The binder covers a patch on a streptococcal PASTA domain-containing protein made up of a helix, the loop leading into it, and a nearby loop-and-strand segment. The binder is a nanobody, and residues are numbered sequentially along each chain rather than by an antibody scheme.

Target: MNDSSDITFTVAKERTSATMPNYAGSSLEFTKNNLTNIVGIKEANIEVVEVSSAPEGTAEGTVVSQTPKAGEKVDLKRTRIKISIYKPKNTQTSQSRSR

Starting nanobody: QVQLVESGGGLVQAGGSLRLSCAASGNLSSFQGIGWYRQTPGSQRELVATIAARNLNDAGNTNYVDSVKGRFTISGDNAKNTVYLQMSSLKPEDTAVYYCNLEKYDPRSRTFKAYWGQGTQVTVSS

Here is the predicted structure of the unmutated complex.
Amino acid sequence: MNDSSDITFTVAKERTSATMPNYAGSSLEFTKNNLTNIVGIKEANIEVVEVSSAPEGTAEGTVVSQTPKAGEKVDLKRTRIKISIYKPKNTQTSQSRSR
Amino acid sequence: QVQLVESGGGLVQAGGSLRLSCAASGNLSSFQGIGWYRQTPGSQRELVATIAARNLNDAGNTNYVDSVKGRFTISGDNAKNTVYLQMSSLKPEDTAVYYCNLEKYDPRSRTFKAYWGQGTQVTVSS
């Protein structure tokens, strides 16, 4: 689909990168939805980890950090995204005891 | 609980503009996620624009799908508890029902709850 008037090939290549949004303070579901449907990251490239430290008042399931950081360039096909969500120790009685 | 009412949809010719509004019954600054979605019959709702995190005045937190970048602007007005989607240079492919979505943490259930409006129809004629 390459002709001189469309520059379709160039448009497709302009979708090869994006600037990483700031998801700190958002929920995991909001973040994954944005990454896949707006930014265009493959879901397989998104790793979610739980952390037990967060600023006071942070709700469980809130994104506390991300890699790449906000403003950094993301390669839509290759960059691996890490999203850290808050899981407080104070709710450990309900934590998974998978046994 | 939160009620959301979208308005501002309608019929407009290609190249025209509309401003969608989403009035929230609660304090807008208490939400952790804000977005506009759209849906055509037979398709899933798709994201259009979002404000990530709670700070409505930080332009670095707004994001748009490529098909609307440069044409649509999402914003919020804390004094009016209202989220906006300013749409310009409208195209027939923008025809859809547009839904406002707000997300707030519920400490009772320990989950984030999503709130949706009823939707407002935007029809762009060619």
């Amino acid at each position: 689909m390459n002709d001189s008037s469309d520059i379709t090939f160039t448009v497709a290549k302009e979708r090869t990168s994006a600037t990483m949004p700031n998801y700190a303070g958002s929920s995991l579901e909001f973040t994954k939805n944005n990454l896949t449907n707006i930014v265009g990251i493959k879901e397989a490239n998104i790793e979610v980890v739980e952390v037990s430290s967060a600023p006071e008042g942070t709700a469980e399931g809130t994104v506390v950090s991300q890699t790449p950081k906000a403003g950094e360039k993301v390669d839509l096909k290759r960059t691996r995204i890490k999203i850290s969500i808050y899981k407080p120790k104070n709710t450990q009685t309900s934590q998974s005891r998978s046994r | 609980q939160v009620q959301l009412v979208e308005s501002g949809g309608g019929l407009v010719q290609a190249g025209g503009s509309l401003r969608l509004s989403c009035a929230a019954s609660g304090n807008l600054s208490s939400f952790q996620g804000i977005g506009w979605y759209r849906q055509t019959p037979g398709s899933q709702r798709e994201l259009v624009a979002t404000i990530a995190a709670r700070n409505l005045n930080d332009a670095g937190n707004t994001n748009y799908v490529d098909s609307v970048k440069g044409r649509f602007t999402i914003s919020g007005d804390n004094a009016k508890n209202t989220v906006y989607l300013q749409m310009s240079s409208l195209k027939p492919e923008d025809t859809a029902v547009y839904y406002c979505n707000l997300e707030k943490y519920d400490p009772r259930s320990r989950t984030f709850k999503a709130y949706w409006g009823q939707g407002t129809q935007v029809t762009v004629s060619s």

At the start, nanobody residues L47, T50 and A52 lie against the target helix around F30 and I38. From CDR1, the backbone of Q32 hydrogen-bonds to target S26. From CDR3, E103 hydrogen-bonds to target S27, Y105 rests on A59, and F112 lies across S27, G61 and T62.

Every structure and outcome here is a computed prediction, and none has been checked by experiment. Each mutant is made from the best design so far, the incumbent, and compared with it. Substitutions are always in the nanobody.

## Mutant 1: Q32I, L56I

With Q32I in CDR1 and L56I in CDR2, the nanobody is far less likely to bind, by the model. No reliable pose emerges. Q32 bonded to target S26 through its backbone, which isoleucine also has, and L56 had no stable contact, so the contacts offer little explanation. The starting design remains the incumbent.

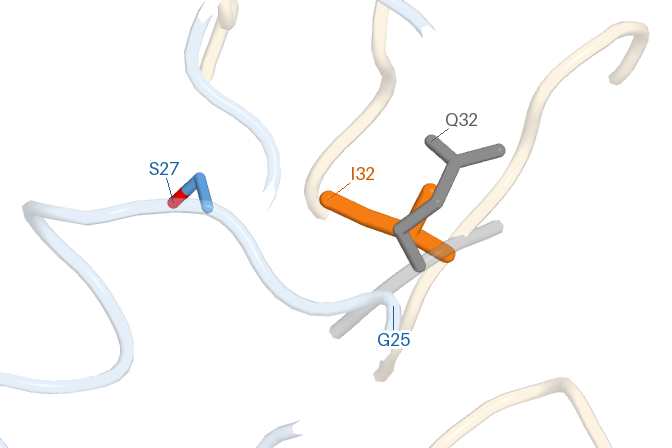
Q32I overlaid on the earlier pose near target G25 and S27, with the old side chain gray, the new one orange and target residues blue. Here and below, any dashes link polar atoms that lie close in one sampled model; only those that persist from model to model count as bonds in the text.

## Mutant 2: Q32I, G33D, R110K

The model rates Q32I, G33D and R110K together as more likely to bind. I32 packs against target S27, giving up the backbone bond to S26. Where glycine only grazed target F30, D33 packs against S26 and F30 and hydrogen-bonds to S26 and the backbone of S27. A carboxylate is a natural partner for hydroxyl and amide donors like these.

In CDR3, K110 loses arginine's faint contact with target E60 and T91, while nanobody T50 stops packing on target N34. The credit cannot be divided here, and all three substitutions enter the incumbent.

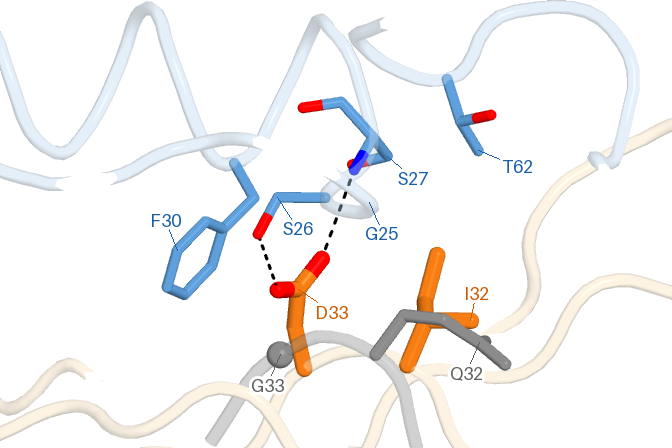
Q32I and G33D with target G25, S26, S27, F30 and T62.

## Mutant 3: A114N

A114N, in CDR3, makes binding more likely in the model. Neither alanine nor asparagine holds a stable contact with the target, so any effect is presumably indirect, perhaps through the loop's shape. A114N is carried forward.

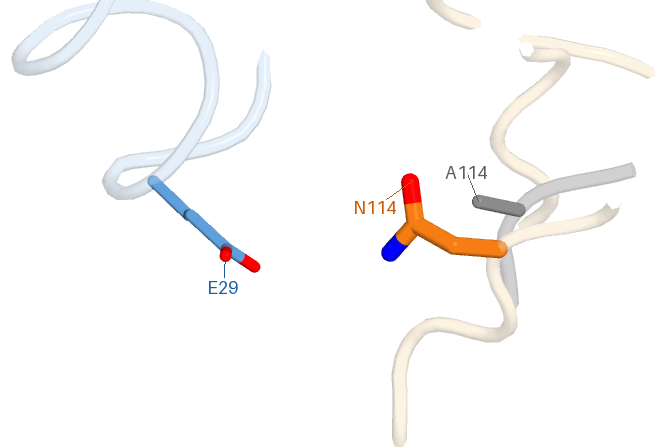
A114N with target E29.

## Mutant 4: K110R

Restoring arginine with K110R leaves the predicted likelihood of binding about the same. In the current incumbent, K110 forms a salt bridge with target E60, whereas arginine only brushes E60 and T91. That particular bridge therefore seems dispensable when another long, positive side chain takes its place. Lysine stays.

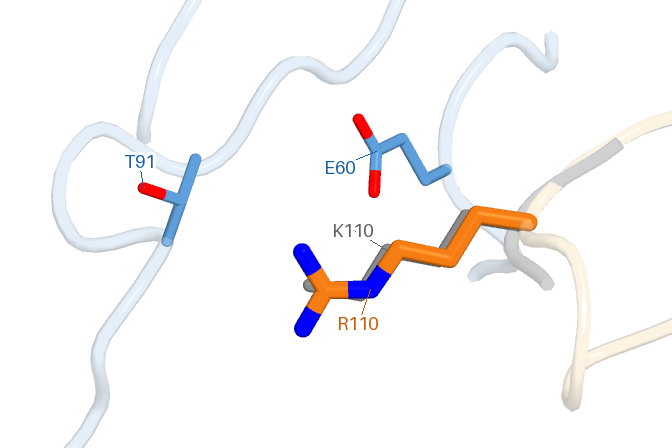
K110R with target E60 and T91.

## Mutant 5: F31Y, D33G

The CDR1 pair F31Y and D33G is about as likely to bind as the incumbent, by the model. Position 31 makes no lasting contact with either ring. Glycine gives up the aspartate's hydrogen bonds to target S26 and S27 and keeps just a light touch on F30. Either those bonds matter less than they appear to, or tyrosine compensates indirectly. Neither substitution is kept.

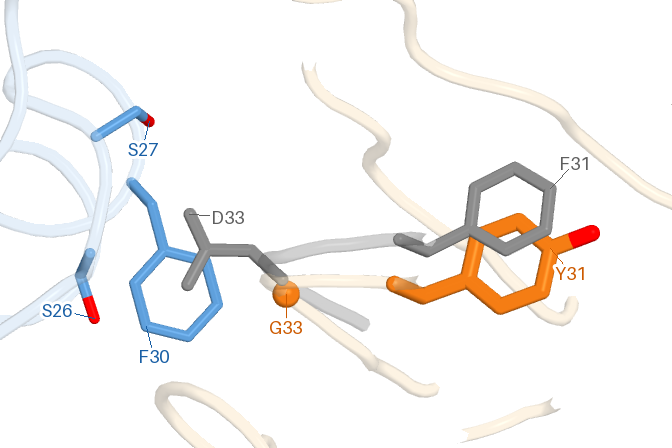
D33G and F31Y with target S26, S27 and F30.

## Mutant 6: K110G

K110G alone makes predicted binding much less likely. The lysine that paired with target E60 is gone, and the model cannot place the nanobody with confidence. Since arginine serves without a firm salt bridge, the cause may be the loss of positive charge near E60, or the extra flexibility glycine gives CDR3. The incumbent stands.

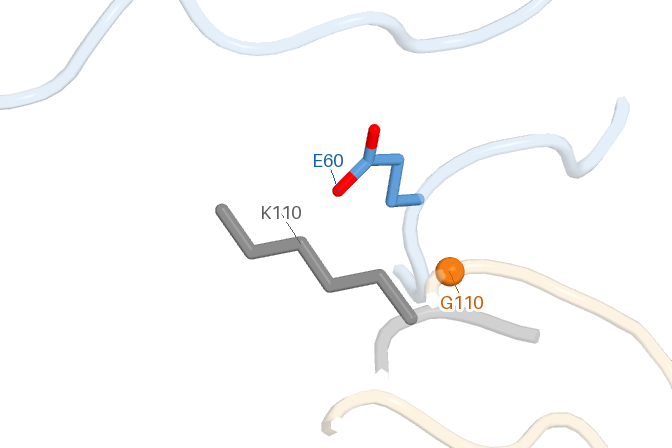
K110G with target E60.

## Mutant 7: D33L, Y105R

Combining D33L with Y105R gives a mutant that the model finds far less likely to bind. It has no dependable pose. Leucine cannot accept the hydrogen bonds that aspartate received from target S26 and S27, and arginine replaces the ring resting on target A59 with a flexible, charged chain. Either could be responsible, and both are discarded.

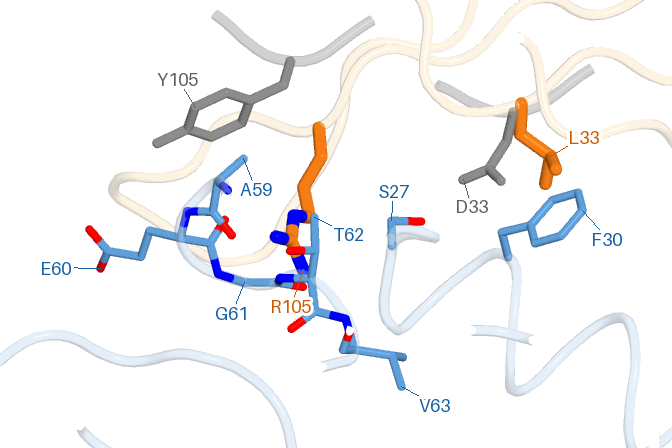
D33L and Y105R overlaid on the earlier pose, with target S27, F30 and A59 through V63.

## Mutant 8: F112K

After F112K, the modelled chance of binding drops sharply. Phenylalanine lay over target S27, G61 and T62, and with lysine no convincing pose is found. Small residues, especially glycine, leave a shallow surface that a flat ring can cover. Lysine probably fits it poorly and would pay to bury its charge. F112 stays.

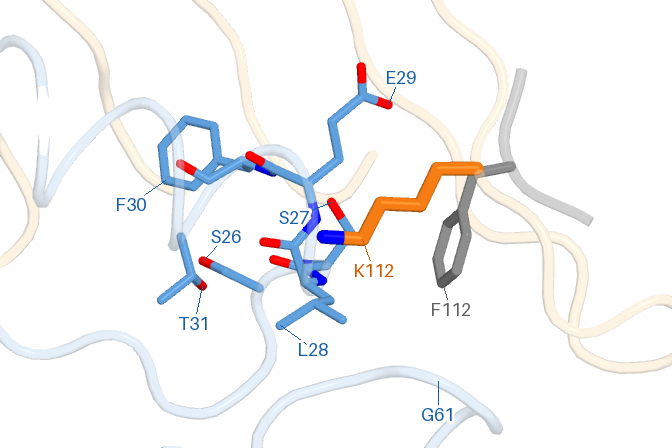
F112K overlaid on the earlier pose, with target S26 through T31 and G61.

## Mutant 9: I32Q

Reverting position 32 with I32Q makes the nanobody less likely to bind, by the model. In the incumbent, isoleucine lightly touches target G25, S27 and T62, while glutamine grazes only G25. Nanobody D33 also loses its bond to the backbone of target S27. This single change supports keeping I32, whose compact, branched side chain may help seat CDR1.

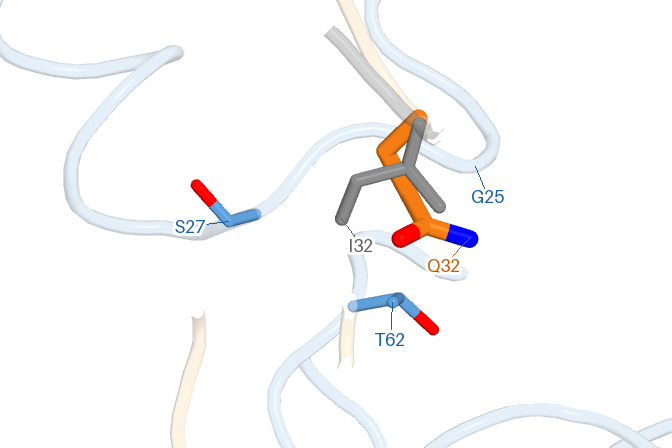
I32Q with target G25, S27 and T62.

## Mutant 10: R54I

For R54I, in CDR2, the prediction is a much lower likelihood of binding. The incumbent's arginine hydrogen-bonds to the backbone of target A24 and packs on G25, and the mutant has no trustworthy pose. A nonpolar, beta-branched residue may be awkward beside this exposed backbone, or may distort CDR2. The substitution is dropped.

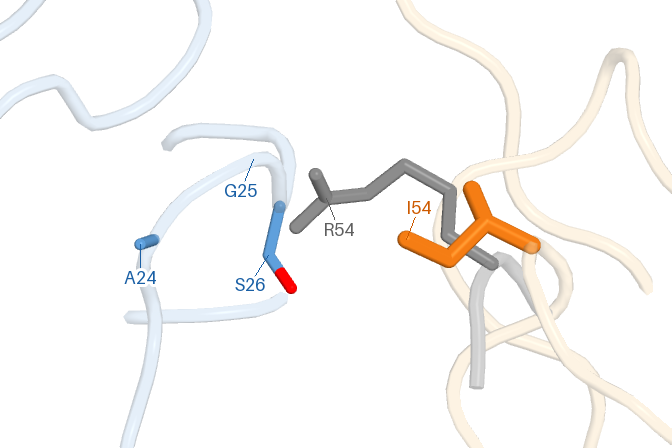
R54I overlaid on the earlier pose, with target A24, G25 and S26.

## Mutant 11: I34N, Y105E, F112V

Together, I34N, Y105E and F112V leave the nanobody far less likely to bind in the model. Its placement becomes uncertain. Nanobody I34 only skimmed target F30, but the other substitutions remove the rings covering target A59 and G61, and glutamate may bring a like charge near target E60. The effects cannot be separated, and none is kept.

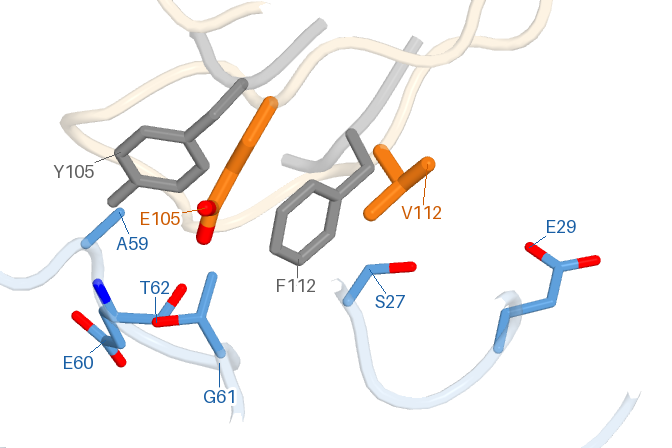
F112V and Y105E overlaid on the earlier pose, with target S27, E29 and A59 through T62.

## Mutant 12: F112Y

F112Y adds only a hydroxyl, yet by the model the mutant is much less likely to bind. Tyrosine still packs on target S27 and gains a hydrogen bond to the backbone of G61, but it no longer packs on G61 and T62. Nanobody R54 also loses its bond to target A24. Accommodating the hydroxyl seems to cost more than the new bond repays, so phenylalanine remains.

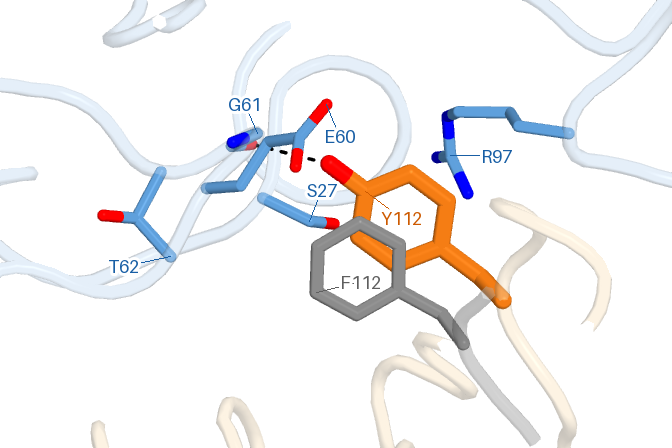
F112Y with target S27, E60, G61, T62 and R97.

## Mutant 13: I34R, R54K, F112Y

The model judges the combination of I34R, R54K and F112Y far less likely to bind. It settles on no clear pose. Arginine puts a charge where isoleucine grazed target F30, and lysine replaces the group that bonded to target A24. Because F112Y is damaging alone, little can be learned about the other two. The incumbent is unchanged.

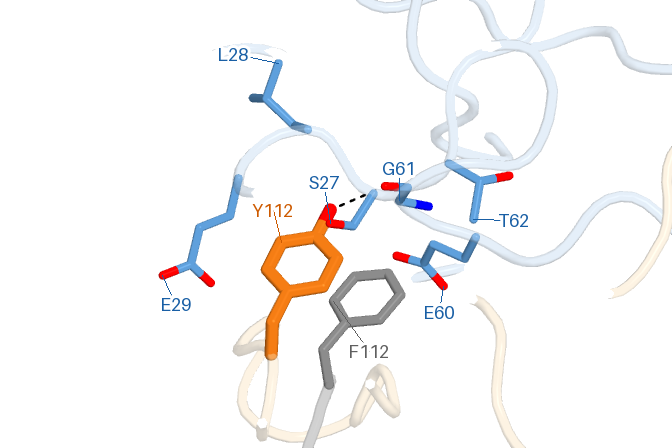
F112Y with target S27, L28, E29, E60, G61 and T62.

## Mutant 14: I34H, R54K, Y105F

With I34H, R54K and Y105F, binding is again predicted to be much less likely. No pose is well supported, although the charge at 54, beside target A24, and the ring at 105, over target A59, are both preserved. Position 34 typically points into a nanobody's core, so histidine might disturb the support for CDR1, but this mutant does not isolate it. All three are set aside.

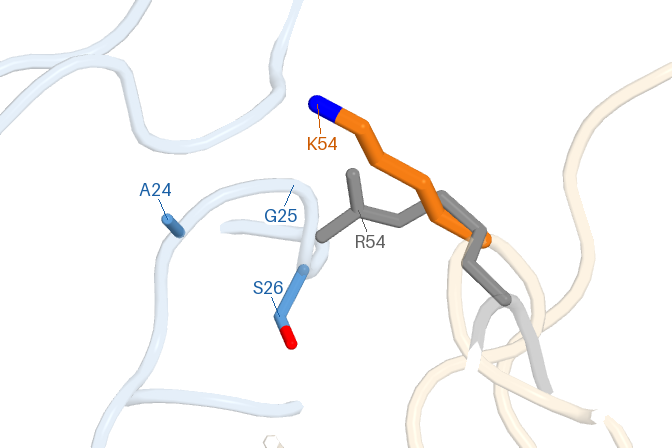
R54K with target A24, G25 and S26.

## Mutant 15: R54N, D58T

With R54N and D58T in CDR2, the nanobody is more likely to bind, by the model. N54 gives up arginine's contacts with target A24 and G25, and position 58 has no stable contact before or after. New packing appears elsewhere: nanobody L47 on target N33, A52 on F30, and A53 on G25.

The pair may let CDR2 and the adjoining framework settle closer, and the arginine's hydrogen bond is evidently not required in this setting. Both substitutions join the incumbent, with neither credited alone.

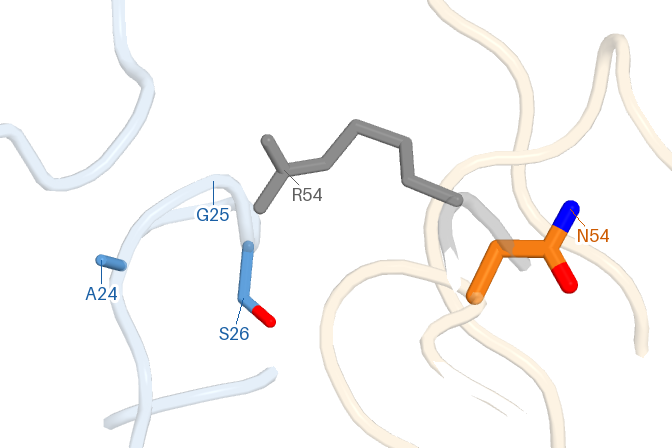
R54N with target A24, G25 and S26.

## Mutant 16: D33G, K110R, K113Y

D33G, K110R and K113Y make modelled binding far less likely. Glycine forfeits the bonds to target S26 and S27, and nanobody N61 loses its bond to the backbone of target N22. Position 110 merely brushes target E60 with either residue, and 113 has no lasting contact. D33G and K110R were each tolerated in earlier mutants, so the cause could be K113Y, the combination or the altered CDR2 background. The incumbent holds.

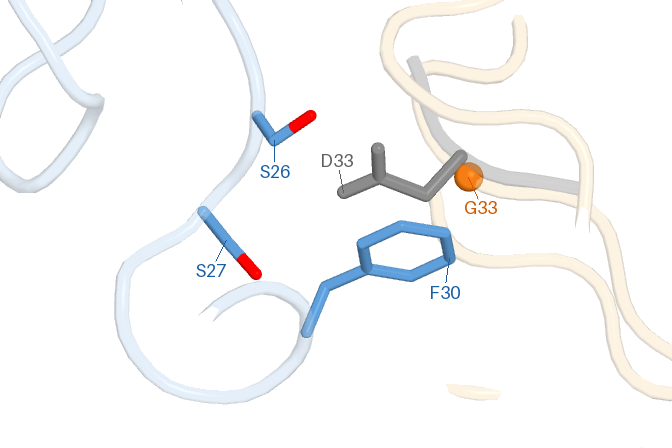
D33G with target S26, S27 and F30.

## Mutant 17: I32H, Y105T, F112T

A mutant carrying I32H, Y105T and F112T is much less likely to bind, according to the model. No credible pose remains. Threonine is probably too small to replace either Y105, now against target A59 and E60, or F112 over G61 and T62. Histidine also changes the light contact with target G25, S27 and T62. None is adopted.

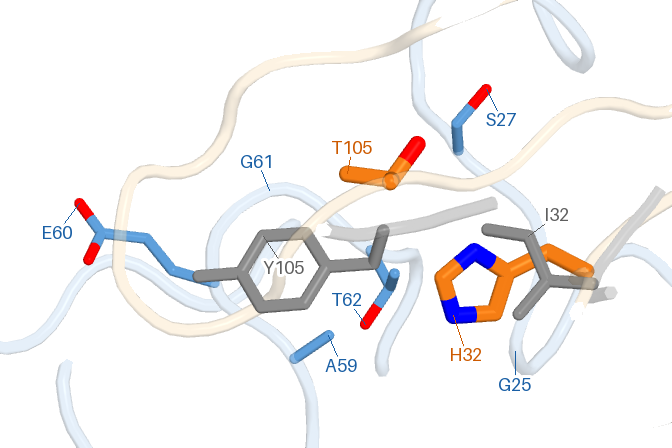
I32H and Y105T overlaid on the earlier pose, with target G25, S27 and A59 through T62.

## Mutant 18: I34F, F112M

The predicted likelihood of binding falls steeply with I34F and F112M. Both keep their positions hydrophobic, yet the pose is unresolved. Methionine lacks the flat face that covered target S27, G61 and T62, and phenylalanine may crowd position 34, which only grazed target F30. Shape may matter at either site, and the incumbent is retained.

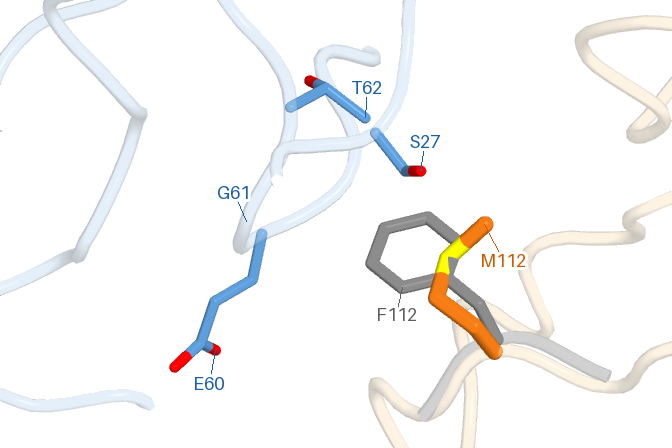
F112M overlaid on the earlier pose, with target S27, E60, G61 and T62.

## Mutant 19: D33G, L56I

Pairing D33G with L56I yields a nanobody far less likely to bind, by the model. The aspartate's contacts with target S26, S27 and F30 are removed, and no reliable pose is found. L56 has no stable target contact, but both mutants containing L56I lose their pose, which hints at a role in shaping CDR2. Neither substitution is kept.

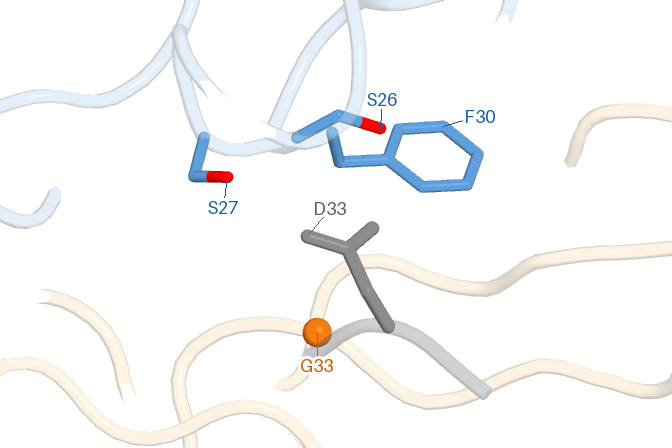
D33G with target S26, S27 and F30.

## The final design

The best design is mutant 15, which carries Q32I, G33D, R54N, D58T, R110K and A114N. By the model it is far more likely to bind than the starting nanobody, and its interface is predicted with confidence.

Final nanobody: QVQLVESGGGLVQAGGSLRLSCAASGNLSSFIDIGWYRQTPGSQRELVATIAANNLNTAGNTNYVDSVKGRFTISGDNAKNTVYLQMSSLKPEDTAVYYCNLEKYDPRSKTFKNYWGQGTQVTVSS

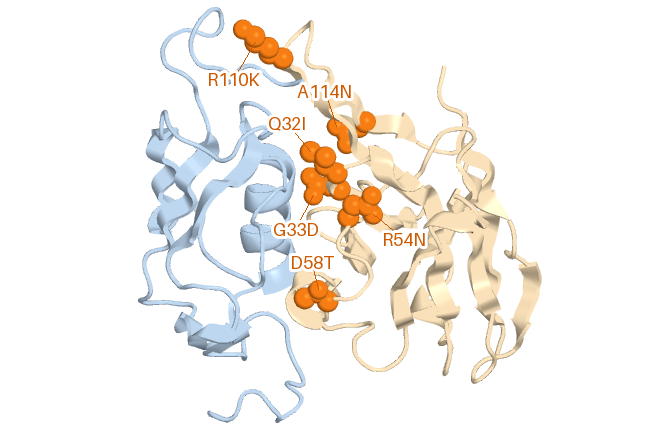
The whole final complex, with the target pale blue, the nanobody pale orange and side chains that differ from the start as orange spheres.

The predictions favor phenylalanine at nanobody position 112, covering target S27, G61 and T62, where even tyrosine fares badly. At 32 they prefer isoleucine to glutamine, and at 110 lysine or arginine near target E60 rather than glycine. D33 suits the donors of target S26 and S27, though one mutant does as well without it. Y105 over target A59 and E60 is worth retaining, with the caveat that it was only changed in combinations.

The rest of the predicted interface was never varied. Nanobody L47, T50, A52 and N63 cover the helix around target F30 and I38, and the small A53 meets G25 and S26. Nanobody G60 and N61 hydrogen-bond to target N22, E103 bonds to S27, and D66 pairs with R15.

Away from direct contact, the predictions favor N114 and the pair N54 and T58. They argue against isoleucine at 54 and, less directly, against replacing nanobody I34 or L56. Overall, this target appears to want well-fitted nonpolar side chains on its shallow surfaces and polar partners for its exposed loop, and an added hydrogen bond is a poor trade if it disturbs that packing.